# Fitting a minibinder to a Flavobacterium metallo-beta-lactamase superfamily protein

A phenylalanine sits on a loop of this target, a metallo-beta-lactamase superfamily protein from Flavobacterium, just after a proline and a methionine. A 64-residue minibinder meets this greasy patch with two helices. Every structure and binding verdict here is computed rather than measured.

Target sequence: MKNQLPKAETYLVKDTGLVKVYTLVSPGPMFANATHIIELPNELILIDGQFFAQYGQEFRQFAENLQKPITRFYVTHDHPDLYLGTGDAFADVNVYALEEIIASLAKNGPKELNEKLSQIGDLIAEKLSLPTYMQNYLIRFFYLID

Starting binder: MTRREKIFKKLGKAMREFAEVYNEYQEVMKNFDPNSPDDKATAEYYKKRLAELEEEIKEYQKQL

Predicted complex (target, then binder):
């Protein structure tokens, strides 16, 4: 039987009538990483990709259940707890970041993935979906999470 | 090996063990009989083991 981790928790954290914000949080023993979905009338904007493969997949599935197209996926930091969980769950999505984050992850992301695979094993994804699209304007999501 | 690499290896071991124990607990709960003292004792053993692993993981996280 395949080993699985406890499921992440999901929360509706903001609802203005036109915009909803959801947060998915991994369990405490799995870093309690928070990633977010901004639901607009006709599209979804996703923010960060989790650390463990399972939670990246659960985050993608949660987005799919909202039944709107994912038009943007932002990576807000170059810390591995925010991008290692992307795996190939977001291979079909354009992944965006600020220029300095794109550069940092291009340099260090594959090495970081290999290190965490060695250190942690099959709880870590075997692939990455790194940002390659530069943000076209200054949209800051820092007030949601770091 | 750096200090952080050593801590991450300990975290990885503890997290994999947590996953194994968690899955064993889920298997026990599939046919759980709430009127069975043996089943109740087994479930409490796994809950205690998971709590111990959570505490171990928390301690390593503090060292990062």
């Amino acid at each position: 039987m395949k080993n699985q981790l406890p499921k992440a928790e999901t929360y509706l954290v903001k609802d203005t009538g036109l915009v909803k914000v959801y947060t998915l949080v991994s369990p405490g023993p799995m870093f309690a990483n928070a990633t977010h979905i901004i639901e607009l009338p006709n599209e979804l904007i996703l923010i960060d990709g989790q650390f463990f493969a399972q939670y990246g997949q659960e985050f993608r599935q949660f987005a799919e259940n909202l039944q709107k197209p994912i038009t943007r996926f932002y990576v807000t930091h170059d810390h591995p707890d925010l991008y290692l969980g992307t795996g190939d769950a977001f291979a079909d999505v354009n992944v965006y970041a600020l220029e300095e984050i794109i550069a940092s992850l291009a340099k260090n992301g594959p090495k970081e993935l290999n290190e965490k695979l060695s250190q942690i094993g099959d709880l870590i994804a075997e692939k990455l979906s790194l940002p390659t699209y530069m943000q076209n304007y200054l949209i800051r999501f820092f007030y949601l999470i770091d | 090996m750096t200090r952080r690499e050593k801590i991450f290896k300990k975290l990885g071991k503890a997290m994999r063990e947590f996953a194994e124990v968690y899955n064993e607990y889920q298997e026990v709960m599939k046919n759980f009989d709430p009127n069975s003292p043996d089943d109740k004792a087994t479930a409490e053993y796994y809950k205690k083991r998971l709590a111990e692993l959570e505490e171990e993981i928390k301690e390593y996280q503090k060292q990062l």

Edits are always to the binder, and residues belong to it unless marked as the target's. Each round is compared with the parent sequence, the best design so far.

## 1. What do p.Phe8Leu and p.Lys9Arg do?

Result: Predicted affinity decreases sharply. In the parent sequence, Phe8 on the first helix rests against target Lys116 and Gln119, and Lys9 also meets that glutamine. The variant has no reliable docking, so neither edit can be singled out.

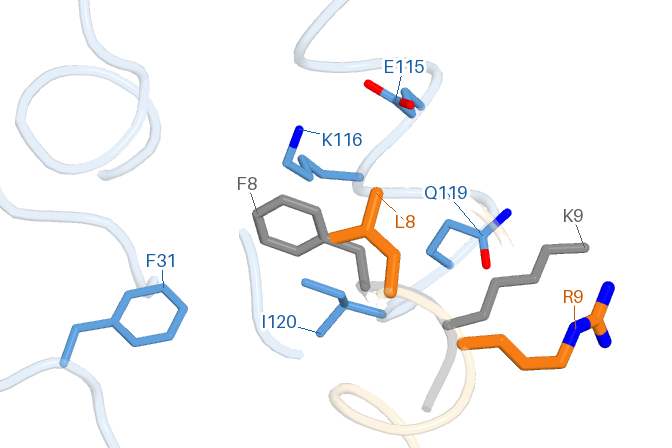
Edits p.Phe8Leu and p.Lys9Arg near target Lys116 and Gln119, with old side chains gray, new ones orange and target residues blue. Each close-up shows one of several predicted models, with close polar atoms joined by dashes; only those that persist from model to model count as bonds in the text.

## 2. What about p.Phe18Ile, p.Ala19Trp, p.Tyr22Glu and p.Gln61Phe?

Result: The calculation strongly disfavors them and finds no convincing placement. Phe18 covers target Pro6, Pro29 and Met30, while Tyr22 covers target Leu5 and Pro6. Removing both rings and putting charge beside nonpolar residues may be the cost.

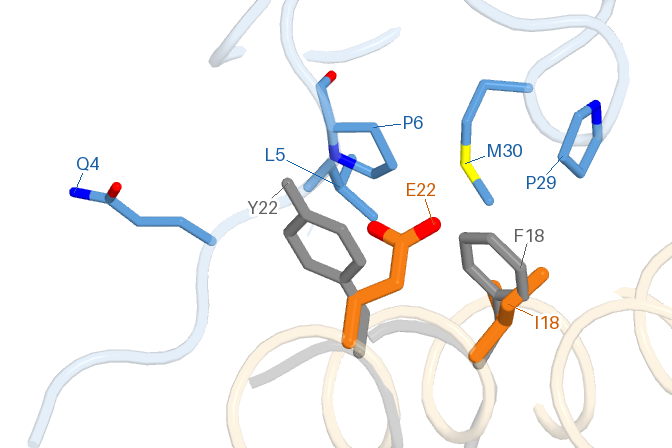
Edits p.Tyr22Glu and p.Phe18Ile, overlaid on the parent's pose, near target Leu5, Pro6 and Met30.

## 3. How do p.Glu5Ser, p.Phe8Ser, p.Met15Phe and p.Glu54Ile fare?

Result: This is a much poorer predicted binder, with uncertain docking. The edits span the interface, including Met15 against target Met30, Phe31 and Phe52, and second-helix Glu54 against target Pro29. Serine at 8 plausibly gives up useful packing.

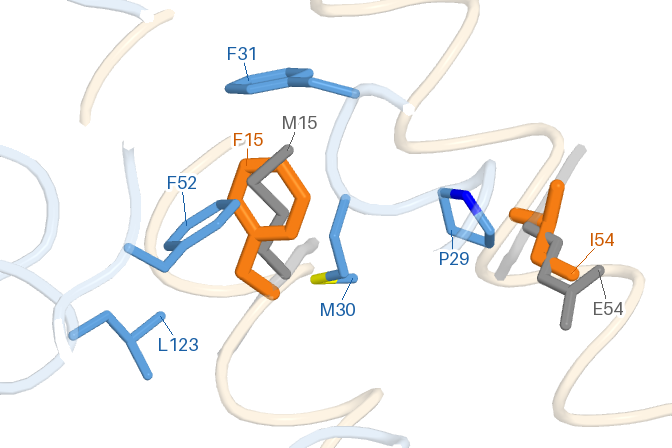
Edits p.Met15Phe and p.Glu54Ile near target Pro29, Met30, Phe31 and Phe52.

## 4. What follows from p.Leu11Val, p.Met15Leu, p.Tyr22Leu and p.Lys30Asp?

Result: Predicted binding is far weaker, and no dependable complex forms. Leu11 and Met15 both lean on target Phe31, which shorter side chains may struggle to reach. Tyr22 also loses its ring, while Lys30 has no lasting target contact to lose.

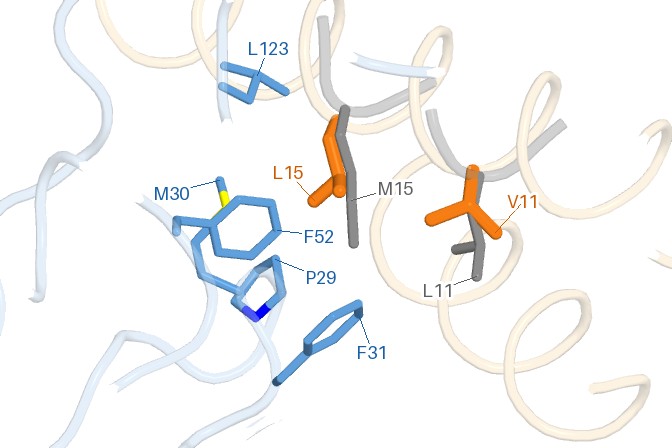
Edits p.Met15Leu and p.Leu11Val near target Met30, Phe31 and Phe52.

## 5. What does p.Gln61Ile do alone?

Result: It is predicted to be very harmful. Gln61, on the second helix, lies against target Phe31, and isoleucine leaves the docking unresolved. Its branched, nonpolar side chain may suit this loop less than a flexible amide.

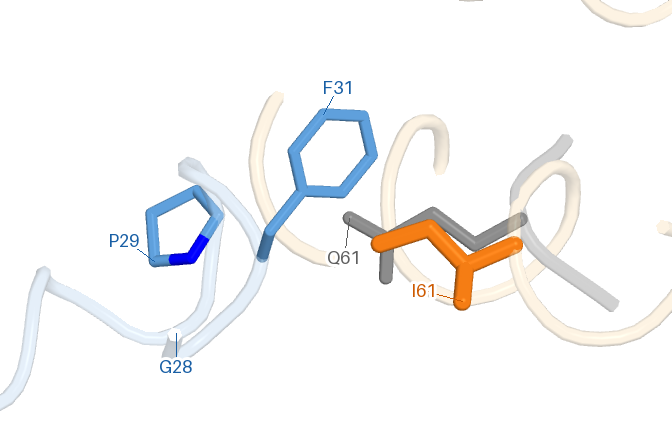
Edit p.Gln61Ile near target Gly28, Pro29 and Phe31.

## 6. What does p.Phe8Met do alone?

Result: The edit is predicted to be harmless, with no gain, and the parent sequence stays. Methionine keeps the contacts with target Lys116 and Gln119 and adds target Ile120, so a ring seems unnecessary here.

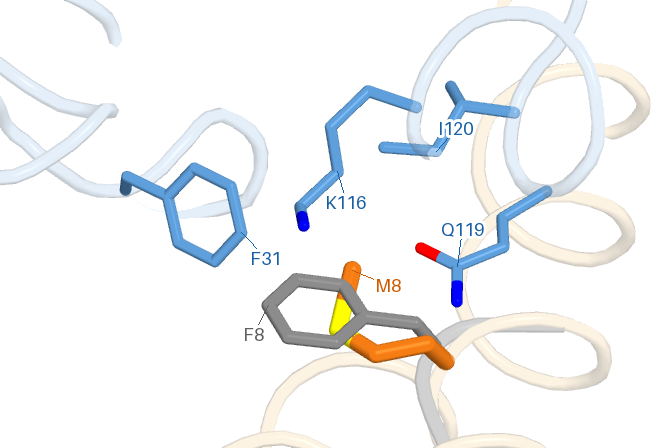
Edit p.Phe8Met near target Lys116, Gln119 and Ile120.

## 7. How do p.Gly12Leu, p.Met15Leu, p.Tyr22Trp and p.Glu54Thr combine?

Result: Predicted affinity decreases. Leu12 presses on target Gln119 and Ile120, which glycine only grazes, and the other replacements keep their partners. However, Phe8 and Lys9 lose target Gln119, and Arg16 loses its hydrogen bond to the target Ile120 backbone. Bulk at 12 may push the helices apart.

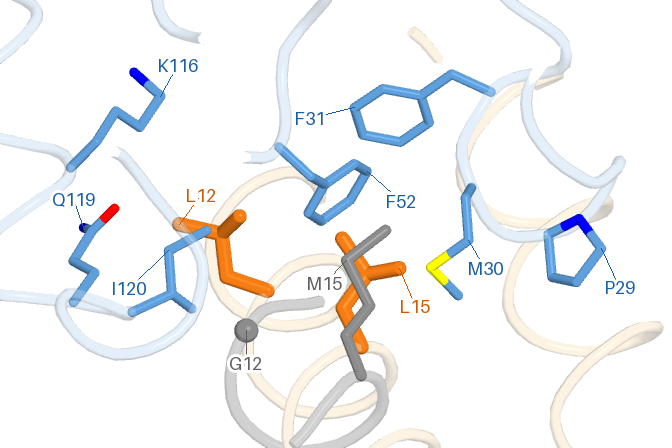
Edits p.Met15Leu and p.Gly12Leu near target Phe31, Gln119 and Ile120.

## 8. What about p.Phe8Met, p.Arg16Lys, p.Asn23Thr and p.Lys58Tyr?

Result: The calculation favors this set, which becomes the parent sequence. On the second helix, Tyr58 lies against target Gly28 and Pro29, where lysine has no steady partner. Thr23 preserves the hydrogen bond to the target Gln4 backbone.

Met8 holds only target Lys116, and Lys16 keeps target Ile120 without arginine's hydrogen bond. A ring against proline is a plausible source of the gain, though it is not tested alone.

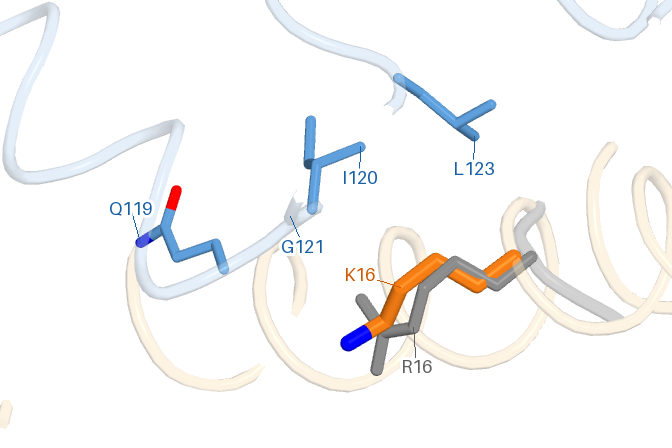
Edit p.Arg16Lys near target Ile120 and Leu123.

## 9. What comes of p.Lys9Pro, p.Leu11Phe, p.Phe18Leu and p.Tyr58His?

Result: Predicted binding is much weaker, with no trustworthy docking. Proline can disrupt the first helix. The set also alters Leu11 beside target Phe31, removes the ring over target Pro6 and Met30, and shrinks the one over target Pro29.

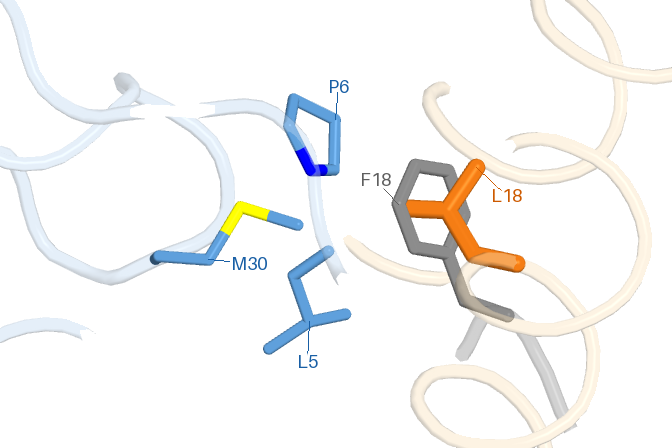
Edit p.Phe18Leu near target Leu5, Pro6 and Met30.

## 10. How do p.Lys9Asn and p.Met15Phe fare?

Result: The variant is a better predicted binder and becomes the parent sequence. Phe15 retains target Met30, Phe31 and Phe52 and also reaches target Ile120, although Leu11 loses target Phe31. Position 9 only brushes target Gln119 either way, so the ring filling a hydrophobic patch is the likelier cause. The same edit appears in round 3, where its companions may mask it.

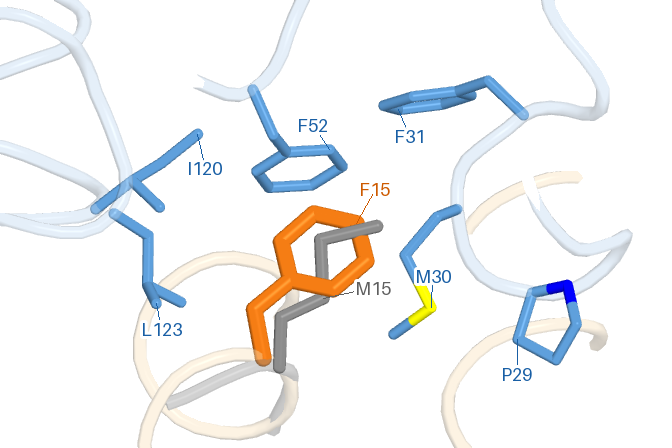
Edit p.Met15Phe near target Met30, Phe31, Phe52 and Ile120.

## 11. What do p.Phe15Met, p.Phe18Ile, p.Ala19Ser and p.Tyr58Glu do?

Result: Predicted affinity decreases steeply. Met15 loses target Ile120, Ile18 loses target Pro6, Ser19 loses target Leu123, and Glu58 lets go of target Gly28 and Pro29. Thinner nonpolar packing throughout probably explains it.

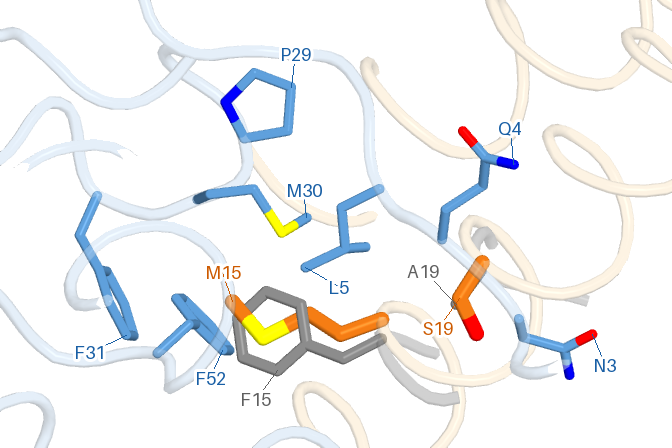
Edits p.Phe15Met and p.Ala19Ser near target Leu5, Met30, Phe31 and Phe52.

## 12. What about p.Glu5Tyr and p.Gln61Phe?

Result: The pair is disfavored by the calculation. Tyr5 removes a like-charge pairing with target Glu115 and gains contact with target Gln119. Phe61 touches target Pro29 and Phe31 but cannot make the hydrogen bond that Gln61 now donates to that proline's backbone. This loss may outweigh the added packing.

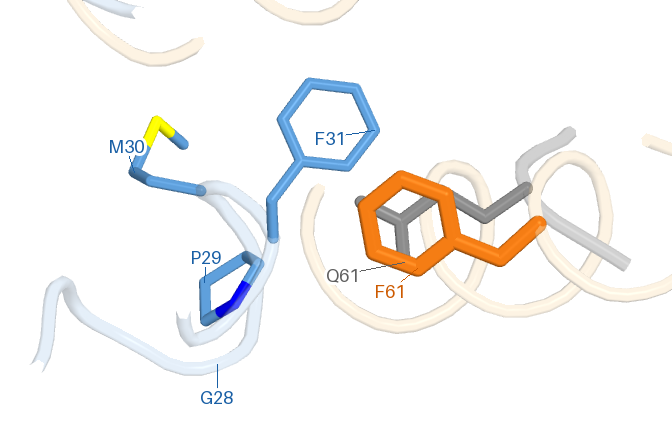
Edit p.Gln61Phe near target Pro29 and Phe31.

## 13. How do p.Phe15Tyr, p.Lys16Arg, p.Ala19Met and p.Ile57Val combine?

Result: They are predicted to be very harmful. Tyr15 hydrogen-bonds to the target Pro29 backbone but loses target Ile120. Arg16 bonds to the target Gln119 backbone, Met19 adds target Asn3 and Gln4, and Val57 keeps target Pro29. These contacts do not explain the drop, though burying a hydroxyl at 15 could be costly.

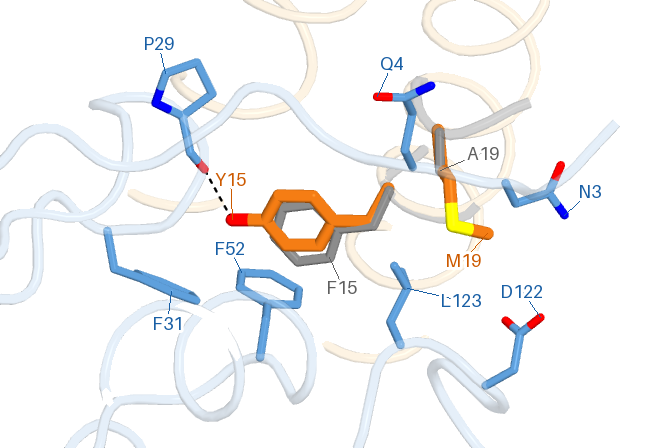
Edits p.Phe15Tyr and p.Ala19Met near target Asn3, Gln4, Pro29 and Phe31.

## 14. What follows from p.Glu5Leu, p.Ala19Phe, p.Tyr22Asn and p.Gln61Arg?

Result: A far poorer predicted binder emerges, without a credible placement. Phenylalanine may crowd alanine's spot against target Leu5 and Leu123. The set also removes the ring beside target Pro6 and replaces the hydrogen-bonding Gln61.

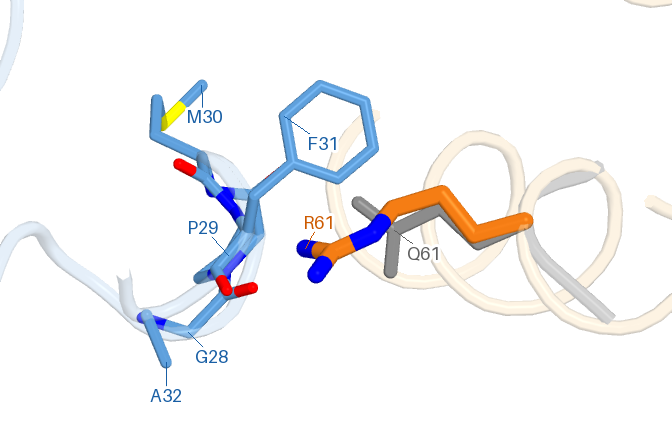
Edit p.Gln61Arg, overlaid on the parent's pose, near target Pro29 and Phe31.

## 15. What does p.Phe18Tyr do alone?

Result: Predicted binding is stronger, and the edit enters the parent sequence. Tyrosine covers target Pro6 and Met30 just as phenylalanine does. The gain belongs to this edit, but the contacts do not show why the hydroxyl helps.

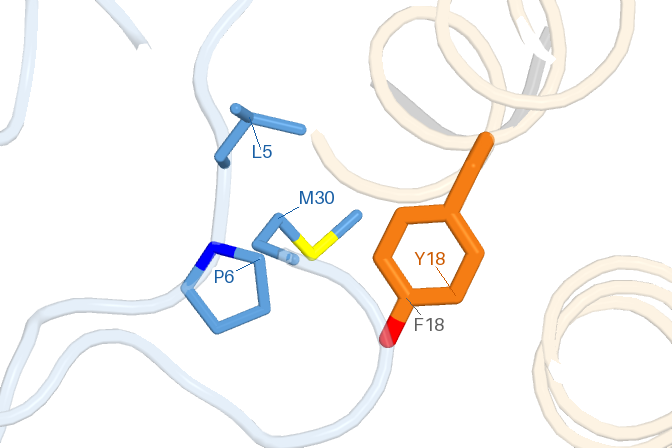
Edit p.Phe18Tyr near target Pro6 and Met30.

## 16. How do p.Gly12Leu and p.Lys16Phe fare?

Result: The calculation heavily disfavors them. The binder shifts, neither new side chain holds the target, and both Phe15 and position 16 lose target Ile120. As in round 7, leucine at 12 may be too large, although Phe16 could share the blame.

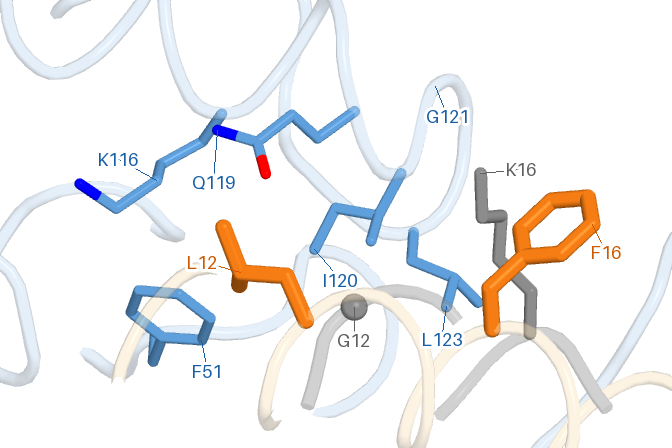
Edits p.Lys16Phe and p.Gly12Leu near target Gln119, Ile120 and Leu123.

## 17. What does p.Gln26Leu do?

Result: Predicted affinity is essentially unchanged, so the edit is not kept. Leucine reaches from the first helix to target Gln4, where glutamine makes no regular contact. Touching this polar neighbor apparently adds little.

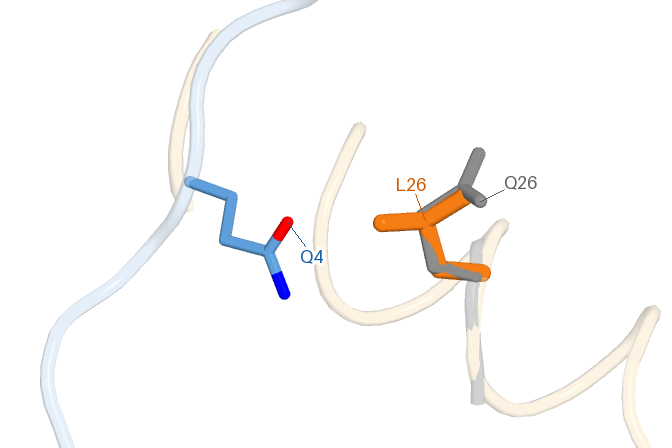
Edit p.Gln26Leu near target Gln4.

## 18. What does p.Glu5Asp do?

Result: It is predicted to be neutral, and Glu5 stays. Aspartate is shorter but still places a negative charge near target Glu115, so any repulsion presumably remains.

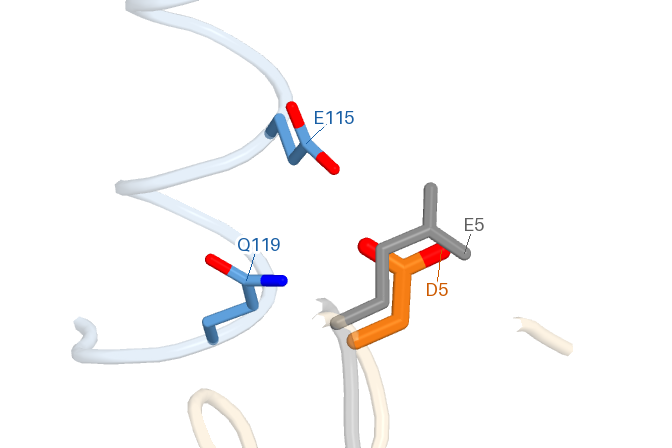
Edit p.Glu5Asp near target Glu115 and Gln119.

## What this target wants

The best design comes from round 15. It carries p.Phe8Met, p.Lys9Asn, p.Met15Phe, p.Arg16Lys, p.Phe18Tyr, p.Asn23Thr and p.Lys58Tyr, and is a far better predicted binder than the start, with a confidently modelled interface.

Final binder: MTRREKIMNKLGKAFKEYAEVYTEYQEVMKNFDPNSPDDKATAEYYKKRLAELEEEIYEYQKQL

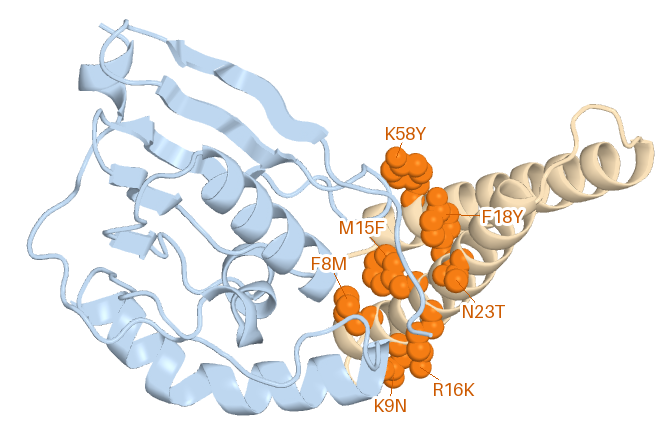
The final complex, with the target pale blue, the binder pale orange and side chains that differ from the start as orange spheres.

The predictions favor aromatic rings on the target's nonpolar loops: Phe15 against target Met30, Phe31, Phe52 and Ile120, Tyr18 and Tyr22 around target Pro6, and Tyr58 against target Gly28 and Pro29. They also favor keeping polar Thr23 and Gln61, which hydrogen-bond to the target backbone, while position 8 accepts methionine or phenylalanine.

The calculations suggest avoiding bulk at 12 and 19, loss of the rings at 18, 22 and 58, and hydrophobic replacements for Gln61. Much of that advice rests on combined edits. The firmest single-edit predictions favor tyrosine over phenylalanine at 18 and glutamine over isoleucine at 61.